# Mutating a minibinder against a DUF1027 protein

The target was a DUF1027 domain-containing protein from the Terrabacteria group, possibly a single domain of the full protein. Its binding site spanned helices, strands and loops, mixing aromatic and acidic side chains with a stretch rich in positive charge.

Target sequence: MEVITIHNRKYQVLNNYKDAINIEELEEKITEYFDDFDYIVGDIAYGKLRLKGFNSKTNKNFKELNDVDKVNDYIKNNCAYGCRWFMISEIKN

Starting minibinder, 66 residues: QSILEKIIDYLQWVKNNVPDPKVQDMVKEYTKELADLVKSGSEKKLRSFYEQMKSMLDDMIKKLQQ

Here is the predicted structure of the unmutated complex.
Amino acid sequence: MEVITIHNRKYQVLNNYKDAINIEELEEKITEYFDDFDYIVGDIAYGKLRLKGFNSKTNKNFKELNDVDKVNDYIKNNCAYGCRWFMISEIKN
Amino acid sequence: QSILEKIIDYLQWVKNNVPDPKVQDMVKEYTKELADLVKSGSEKKLRSFYEQMKSMLDDMIKKLQQ
């Protein structure tokens, strides 16, 4: 199972389509805002990394707009042509 | 202009100017998330929220214009 480290915190890589992960960009873009999400999904749009938080339905912060079961639909609808994207989840102790 | 005022102004503009039903649903959902963030969030969380929200809504609006 692939694991990366961002801000000294470990994440399991669940998807990395077309090698989309850049550690330096993630260090810059991942903030405490994402602490309330089970998953972080990133895609490359117009040369820029976008991040979106997603949750399982059991998360207290779950909303229909952040339903992890709809990640593939999100990517289909929003990722640019030739889509590069990834999905990660923090490994918590 | 504070980050909270920027967020409110942007959501208000989209609500008033982009009648597409899916965009309006997204404005409603982001408004609900904002209410939660104001209660328990920091300015740093608000800035991250603003960047994510604006990127999403700008992209949706751009696709409607094409």

Every structure and binding outcome described here was computed, and none was measured. Each mutant was built from and compared with the incumbent, the best design up to that point. All mutations were in the binder, which faced the target mainly through helices 2 and 3.

## 1. Met26Phe + Ser48Leu

Met26, on helix 2, rested against target Leu65. Ser48, on helix 3, hydrogen-bonded to target Thr31 and touched target Tyr33. Met26Phe + Ser48Leu greatly improved predicted binding, and the mutant became the incumbent.

Phe26 lay against target Lys52 and Tyr74, while Leu48 covered target Thr31, Glu32 and Tyr33. Burying more nonpolar surface may have outweighed the lost hydrogen bond, but neither mutation could be credited alone.

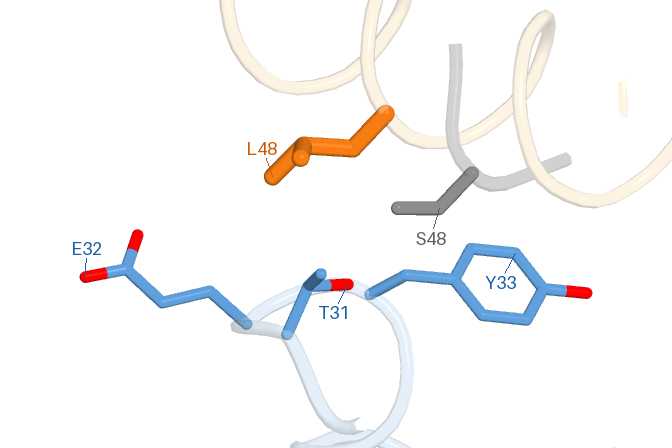
Ser48Leu beside target Thr31, Glu32 and Tyr33, with the old side chain gray, the new one orange and target residues blue. The close-ups each come from a single predicted structure, whose polar contacts are dashed; some don't hold up in repeat predictions, and the text doesn't count them.

## 2. Leu48Val

Leu48Val shortened the side chain covering target Thr31, Glu32 and Tyr33. This mutant was predicted to bind far worse and was dropped.

It could not be placed reliably on the target. Valine has less reach than leucine and is less suited to a helix, and either could have contributed.

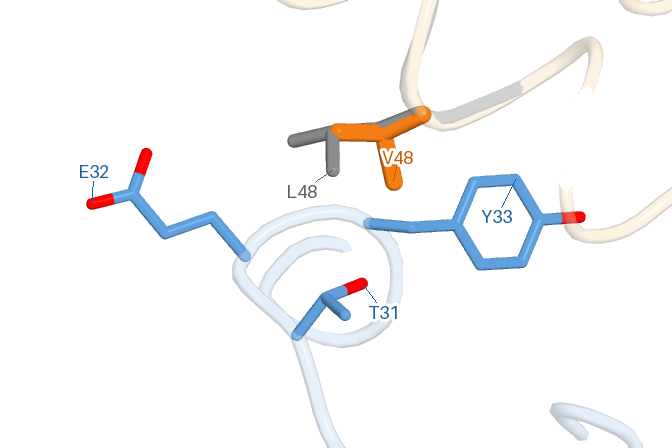
Leu48Val laid onto the incumbent's pose, with target Thr31, Glu32 and Tyr33.

## 3. Lys44Tyr + Met60Lys

On helix 3, Lys44 formed a salt bridge with target Glu32, and Met60 grazed target Arg50 and Asn78. Lys44Tyr + Met60Lys was strongly unfavorable for predicted binding, and the incumbent stayed.

The binding geometry was uncertain. Tyrosine could not supply the salt bridge, and lysine would have brought positive charge near target Arg50, so both mutations were plausible causes.

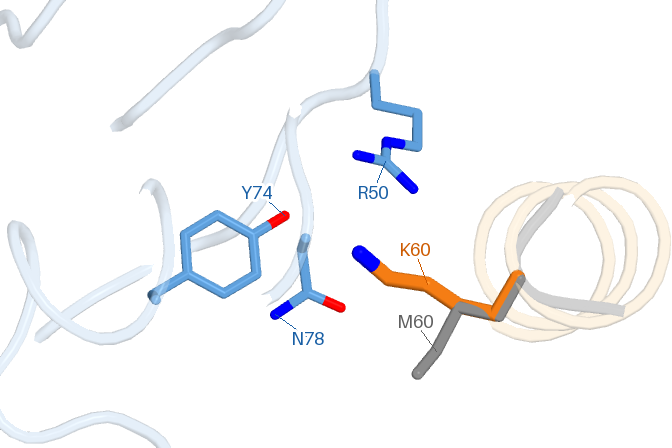
Met60Lys laid onto the incumbent's pose, with target Arg50, Tyr74 and Asn78.

## 4. Met60Gln

Met60Gln put a polar side chain of similar length at the light contact with target Arg50 and Asn78. It sharply weakened predicted binding and was not kept.

Gln60 still brushed the same residues, while binder Met56 lost contact with target Lys52. Position 60 may have needed nonpolar character, though these small contact changes hardly explained so large a loss.

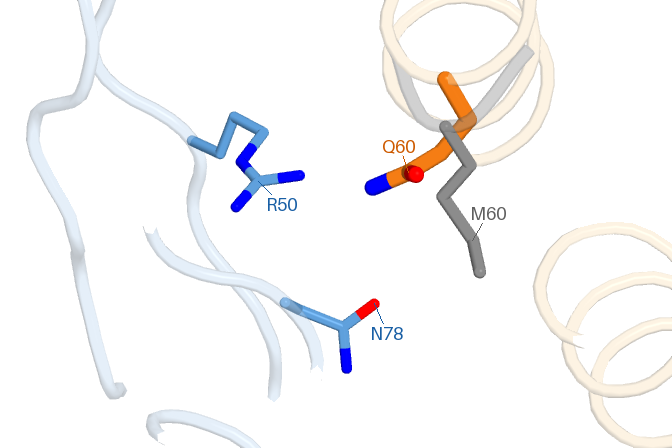
Met60Gln near target Arg50 and Asn78.

## 5. Lys22Val

Lys22, on helix 2, lay against target Asn77 and hydrogen-bonded to its backbone. The Lys22Val mutant was predicted to bind much worse and was set aside.

Val22 had no stable partner. The binder shifted, separating its Phe26 and Met56 from target Lys52 and its Lys32 from target Lys63. A short, branched side chain was perhaps unable to support this edge of the interface.

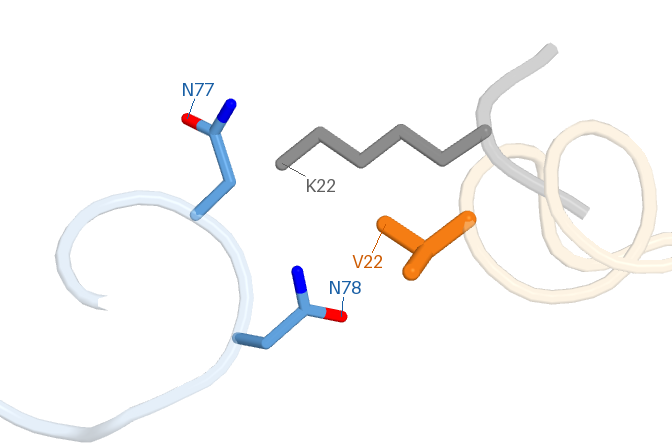
Lys22Val with target Asn77 and Asn78.

## 6. Asp25Thr + Leu48Phe

Asp25, on helix 2, only skimmed target Leu65, whereas Leu48 sat against target Thr31, Glu32 and Tyr33. Asp25Thr + Leu48Phe was highly unfavorable for computed binding and was discarded.

No dependable arrangement emerged. Together with Leu48Val, this suggested that position 48 preferred leucine's shape, although threonine could also have destabilized helix 2.

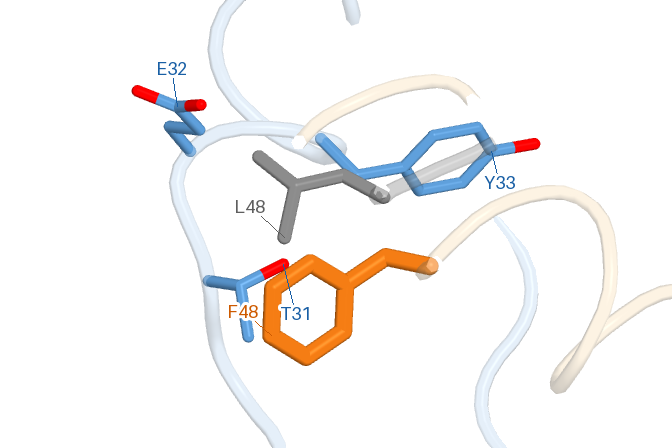
Leu48Phe with target Thr31, Glu32 and Tyr33.

## 7. Lys45Arg + Phe49Trp

On helix 3, Lys45 made marginal contact with target Asp36, and Phe49 leaned on target Tyr33. Lys45Arg + Phe49Trp greatly weakened predicted binding, leaving the incumbent in place.

The mutant had no trustworthy placement. Both mutations preserved chemical class but added bulk, so crowding was a possible cause.

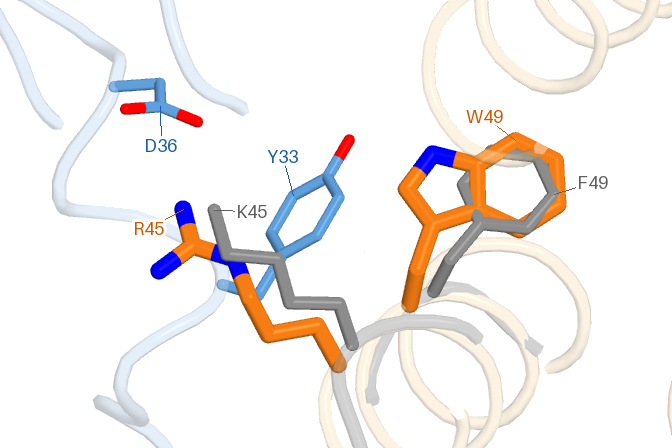
Lys45Arg + Phe49Trp laid onto the incumbent's pose, with target Tyr33 and Asp36.

## 8. Glu29Phe + Asp59Gln

Glu29, on helix 2, formed a salt bridge with target Lys52 and touched target Leu65. Asp59, on helix 3, paired with target Lys48 and touched target Arg50. The Glu29Phe + Asp59Gln mutant was expected to bind far worse and was dropped.

The binder shifted. Phe29 and Gln59 still met target Leu65 and Arg50, respectively, but the salt bridges were gone. Neutral side chains probably complemented this basic surface poorly.

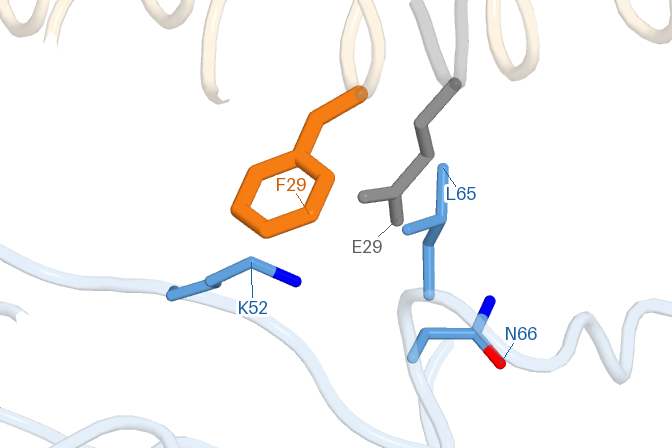
Glu29Phe with target Lys52, Leu65 and Asn66.

## 9. Lys63Ala

Binder Lys63, near the end of helix 3, hydrogen-bonded to the backbone of target Asn78. Lys63Ala was favorable for predicted binding and was carried forward.

Ala63 met target Tyr46 in a shifted pose. Binder Asp59 gained a salt bridge to target Lys29, and binder Asp36 settled against target Lys63. Binder Lys32 moved from that lysine to target Leu65, while binder Phe26 and Glu29 left target Lys52 and Leu65, respectively. The smaller side chain may have let the helices seat more comfortably.

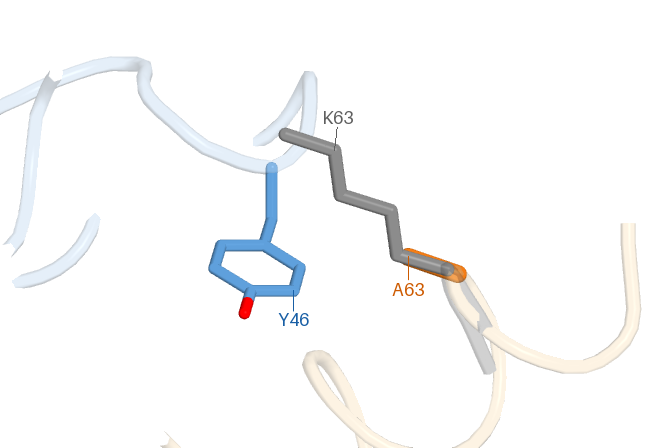
Lys63Ala beside target Tyr46, with the old binder laid onto the new pose.

## 10. Asp36Glu + Lys45His

Binder Asp36, on helix 2, formed a salt bridge with target Lys63, as binder Lys45 now did with target Asp36. Asp36Glu + Lys45His severely weakened modelled binding and was not retained.

Glu36 preserved its bridge, but His45 offered target Asp36 only a hydrogen bond. Binder Glu29 lost its bridge to target Lys52, and binder Gln52 its bond to the backbone of target Leu51. Reduced charge at position 45 or extra length at position 36 could have disturbed the fit.

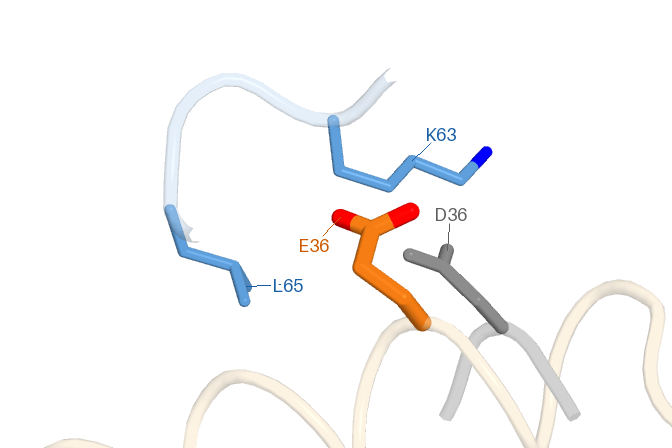
Binder Asp36Glu with target Lys63 and Leu65.

## 11. Lys44Arg + Lys45Glu

Lys44 and Lys45 formed salt bridges with target Glu32 and Asp36, respectively. For the Lys44Arg + Lys45Glu mutant, predicted binding was far worse, and the incumbent held.

The complex was too uncertain to interpret. Arginine conserved the charge, whereas glutamate reversed it beside target Asp36, making repulsion a reasonable but unproven explanation.

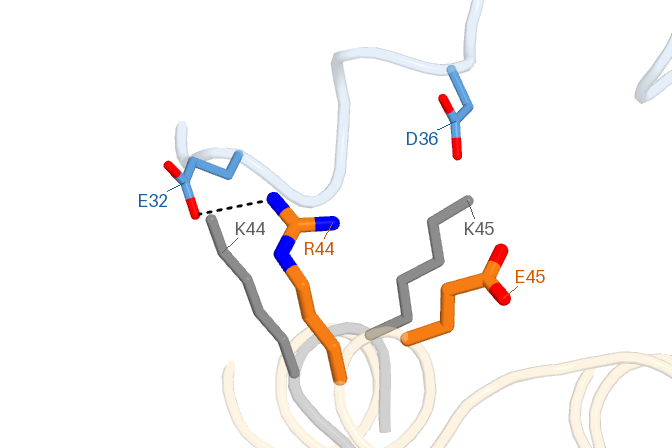
Lys44Arg + Lys45Glu with target Glu32 and Asp36.

## 12. Lys44Asn + Lys45Asn

The same lysines, paired with target Glu32 and Asp36, were replaced by short, neutral amides. Lys44Asn + Lys45Asn was very unfavorable for predicted binding and was rejected.

Again, no reliable pose was found. Lost attraction to the acidic patch may have mattered, as may asparagine's low helix propensity.

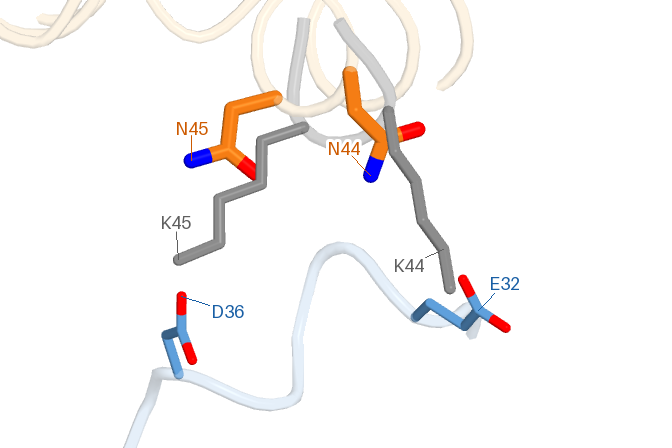
Lys44Asn + Lys45Asn with target Glu32 and Asp36.

## 13. Gln52His + Lys62Glu

On helix 3, Gln52 touched target Tyr33 and Phe34 and hydrogen-bonded to the backbone of target Leu51. Lys62 had no persistent contact. Gln52His + Lys62Glu improved predicted binding and gave the new incumbent.

His52 retained those interactions and also nestled against target Leu51. Glu62 took over the salt bridge to target Lys48 from binder Asp59, and binder Ser55 gained a hydrogen bond to target Lys29. Binder Lys22 bonded to the backbone of target Asn78, close to the like-charged target Arg50. Closer ring packing, better charge matching or both could have helped.

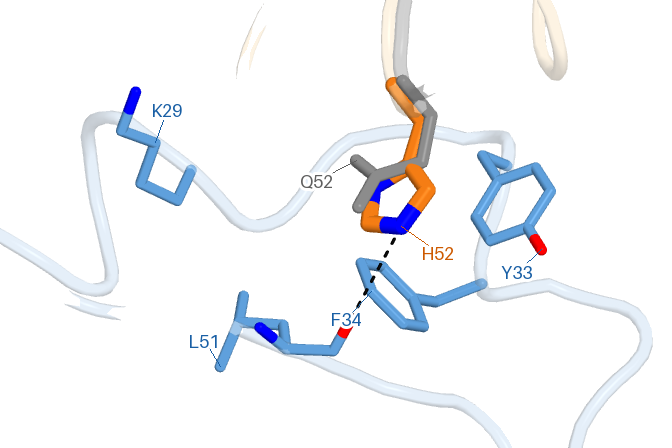
Gln52His among target Lys29, Tyr33, Phe34 and Leu51.

## 14. Lys22Leu

Lys22Leu removed both the positive charge near target Arg50 and the hydrogen bond to the backbone of target Asn78. The mutant was predicted to bind about as well as the incumbent, which stayed.

Leu22 contacted target Tyr46, as did binder loop residue Asp20, which also hydrogen-bonded to it. Gains and losses apparently balanced. Leucine's reach may have served better than valine's, although they were tested in different incumbents.

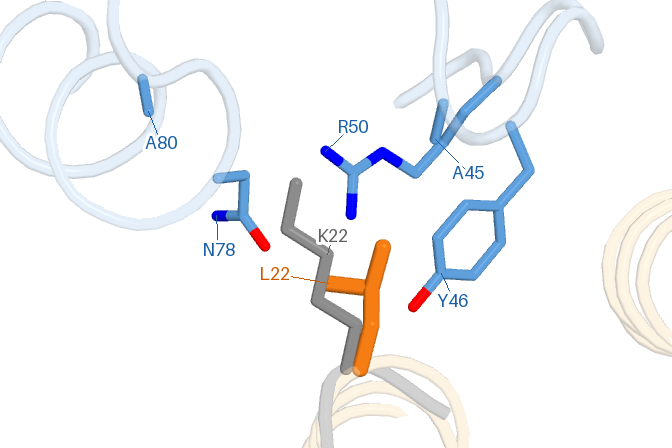
Lys22Leu with target Ala45, Tyr46, Arg50, Asn78 and Ala80.

## 15. Met56Trp + Asp59Lys

On helix 3, Met56 lay among target Lys29, Arg50 and Leu51, while Asp59 bridged to target Lys29 and touched target Lys48. Met56Trp + Asp59Lys was strongly unfavorable for computed binding and was dropped.

Trp56 contacted target Arg50 and Tyr74, hydrogen-bonding to the latter. Lys59 bonded to the backbone of target Leu49 but sat among target Lys29, Lys48 and Arg50. Repulsion plausibly outweighed the new bonds, though tryptophan's bulk could have contributed.

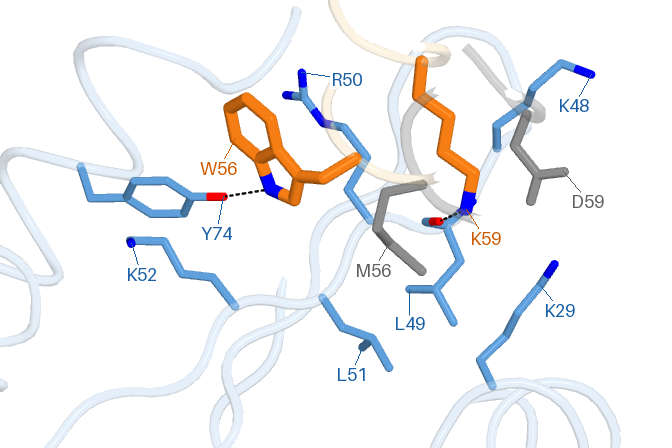
Met56Trp + Asp59Lys with target Lys29, Lys48, Leu49, Arg50, Leu51, Lys52 and Tyr74.

## 16. Glu33Gln + His52Glu

Glu33, on helix 2, touched and hydrogen-bonded to target Tyr33. His52 fitted against target Tyr33, Phe34 and Leu51, bonding to the leucine's backbone. The Glu33Gln + His52Glu mutant was predicted to bind much worse and was not kept.

Gln33 retained only the hydrogen bond. Glu52 still met the aromatic rings but lost target Leu51. Unlike glutamine and histidine, charged glutamate cannot donate a hydrogen bond, and it is costly to bury, which may explain part of the loss.

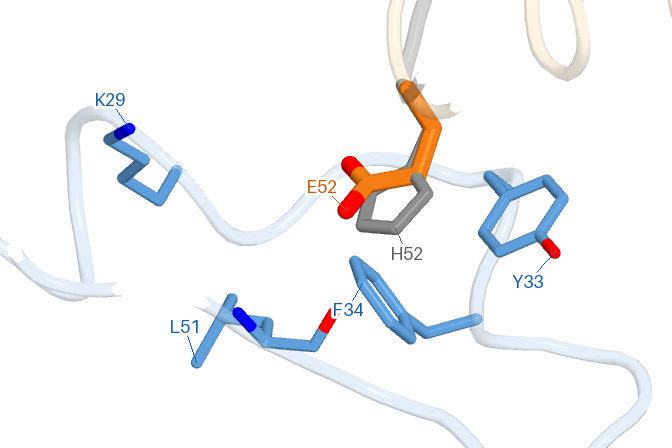
His52Glu among target Lys29, Tyr33, Phe34 and Leu51.

## 17. Phe26Met

Phe26 by now rested on target Arg50, and Phe26Met restored the starting residue. The mutation improved predicted binding and was carried forward.

Met26 kept that contact. Binder Asp20 and Lys22 engaged target Tyr46, while binder Ala63 left it and binder Lys44 lost its bridge to target Glu32. Flexible methionine may have suited the current pose better. This hinted that Ser48Leu drove the first mutant's gain, although the surroundings had since changed.

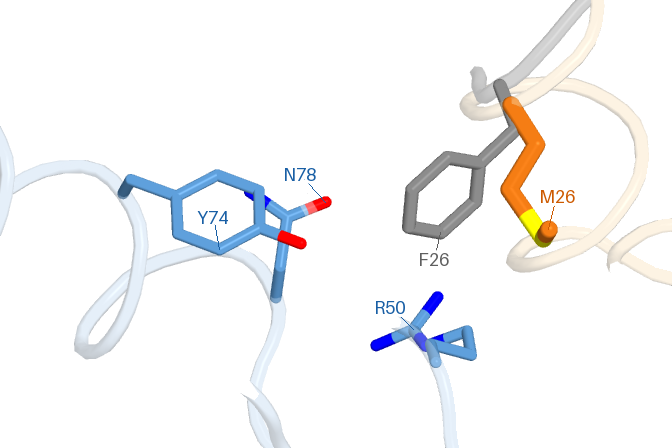
Phe26Met with target Arg50, Tyr74 and Asn78.

## 18. Leu64Ile

Leu64, at the end of helix 3, lay against target Tyr46. Leu64Ile was roughly neutral for predicted binding, so leucine was retained.

Ile64 touched the same ring, suggesting that this position tolerated either nonpolar shape.

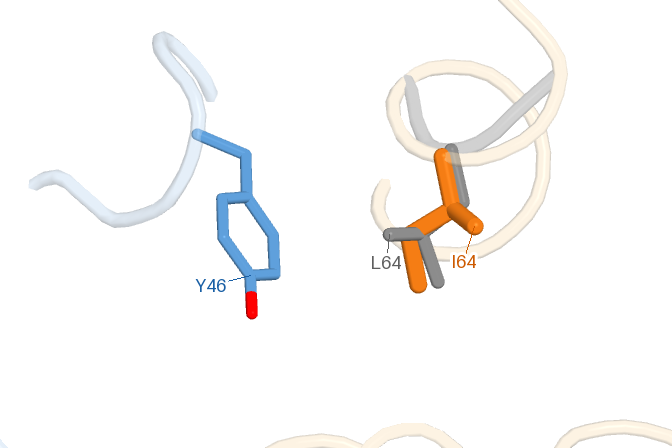
Leu64Ile beside target Tyr46.

## The resulting design and the target's preferences

Mutant 17 was the best overall. It differed from the start by Ser48Leu + Gln52His + Lys62Glu + Lys63Ala and was predicted to bind far better, with a confidently modelled interface.

Final sequence: QSILEKIIDYLQWVKNNVPDPKVQDMVKEYTKELADLVKSGSEKKLRLFYEHMKSMLDDMIEALQQ

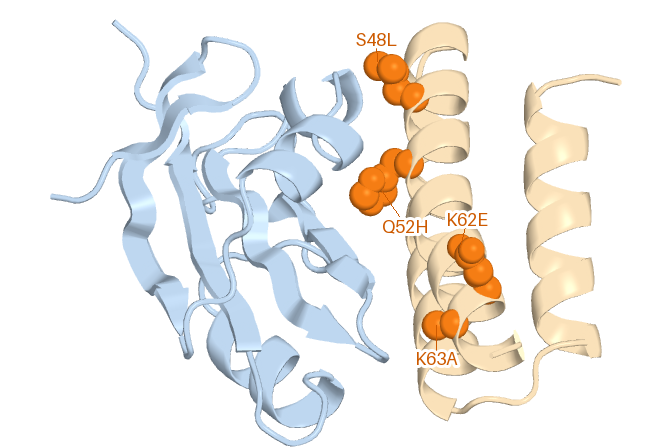
The final complex, with the target pale blue, the binder pale orange and side chains that differ from the start as orange spheres.

The predictions favored a snug cluster around target Tyr33, built from binder Glu33, Leu48, Phe49 and His52. Leucine fared best of the residues tried at position 48. Position 52 appeared to need a polar side chain able to bond to the backbone of target Leu51. Flexible, nonpolar methionines at binder positions 26, 56 and 60 lined target Arg50. Alanine was preferred to lysine at position 63, and either leucine or isoleucine at position 64 suited target Tyr46.

Around this core, the predictions favored complementary charges: binder Glu29, Asp59 and Glu62 facing target Lys52, Lys29 and Lys48, respectively, and binder Lys45 facing target Asp36. That evidence came from paired mutations, as did the warnings against larger rings at binder positions 48, 49 and 56 and an acid at 52. The clearest things to avoid, each sharply reducing predicted binding on its own, were valine at position 22 or 48 and glutamine at position 60.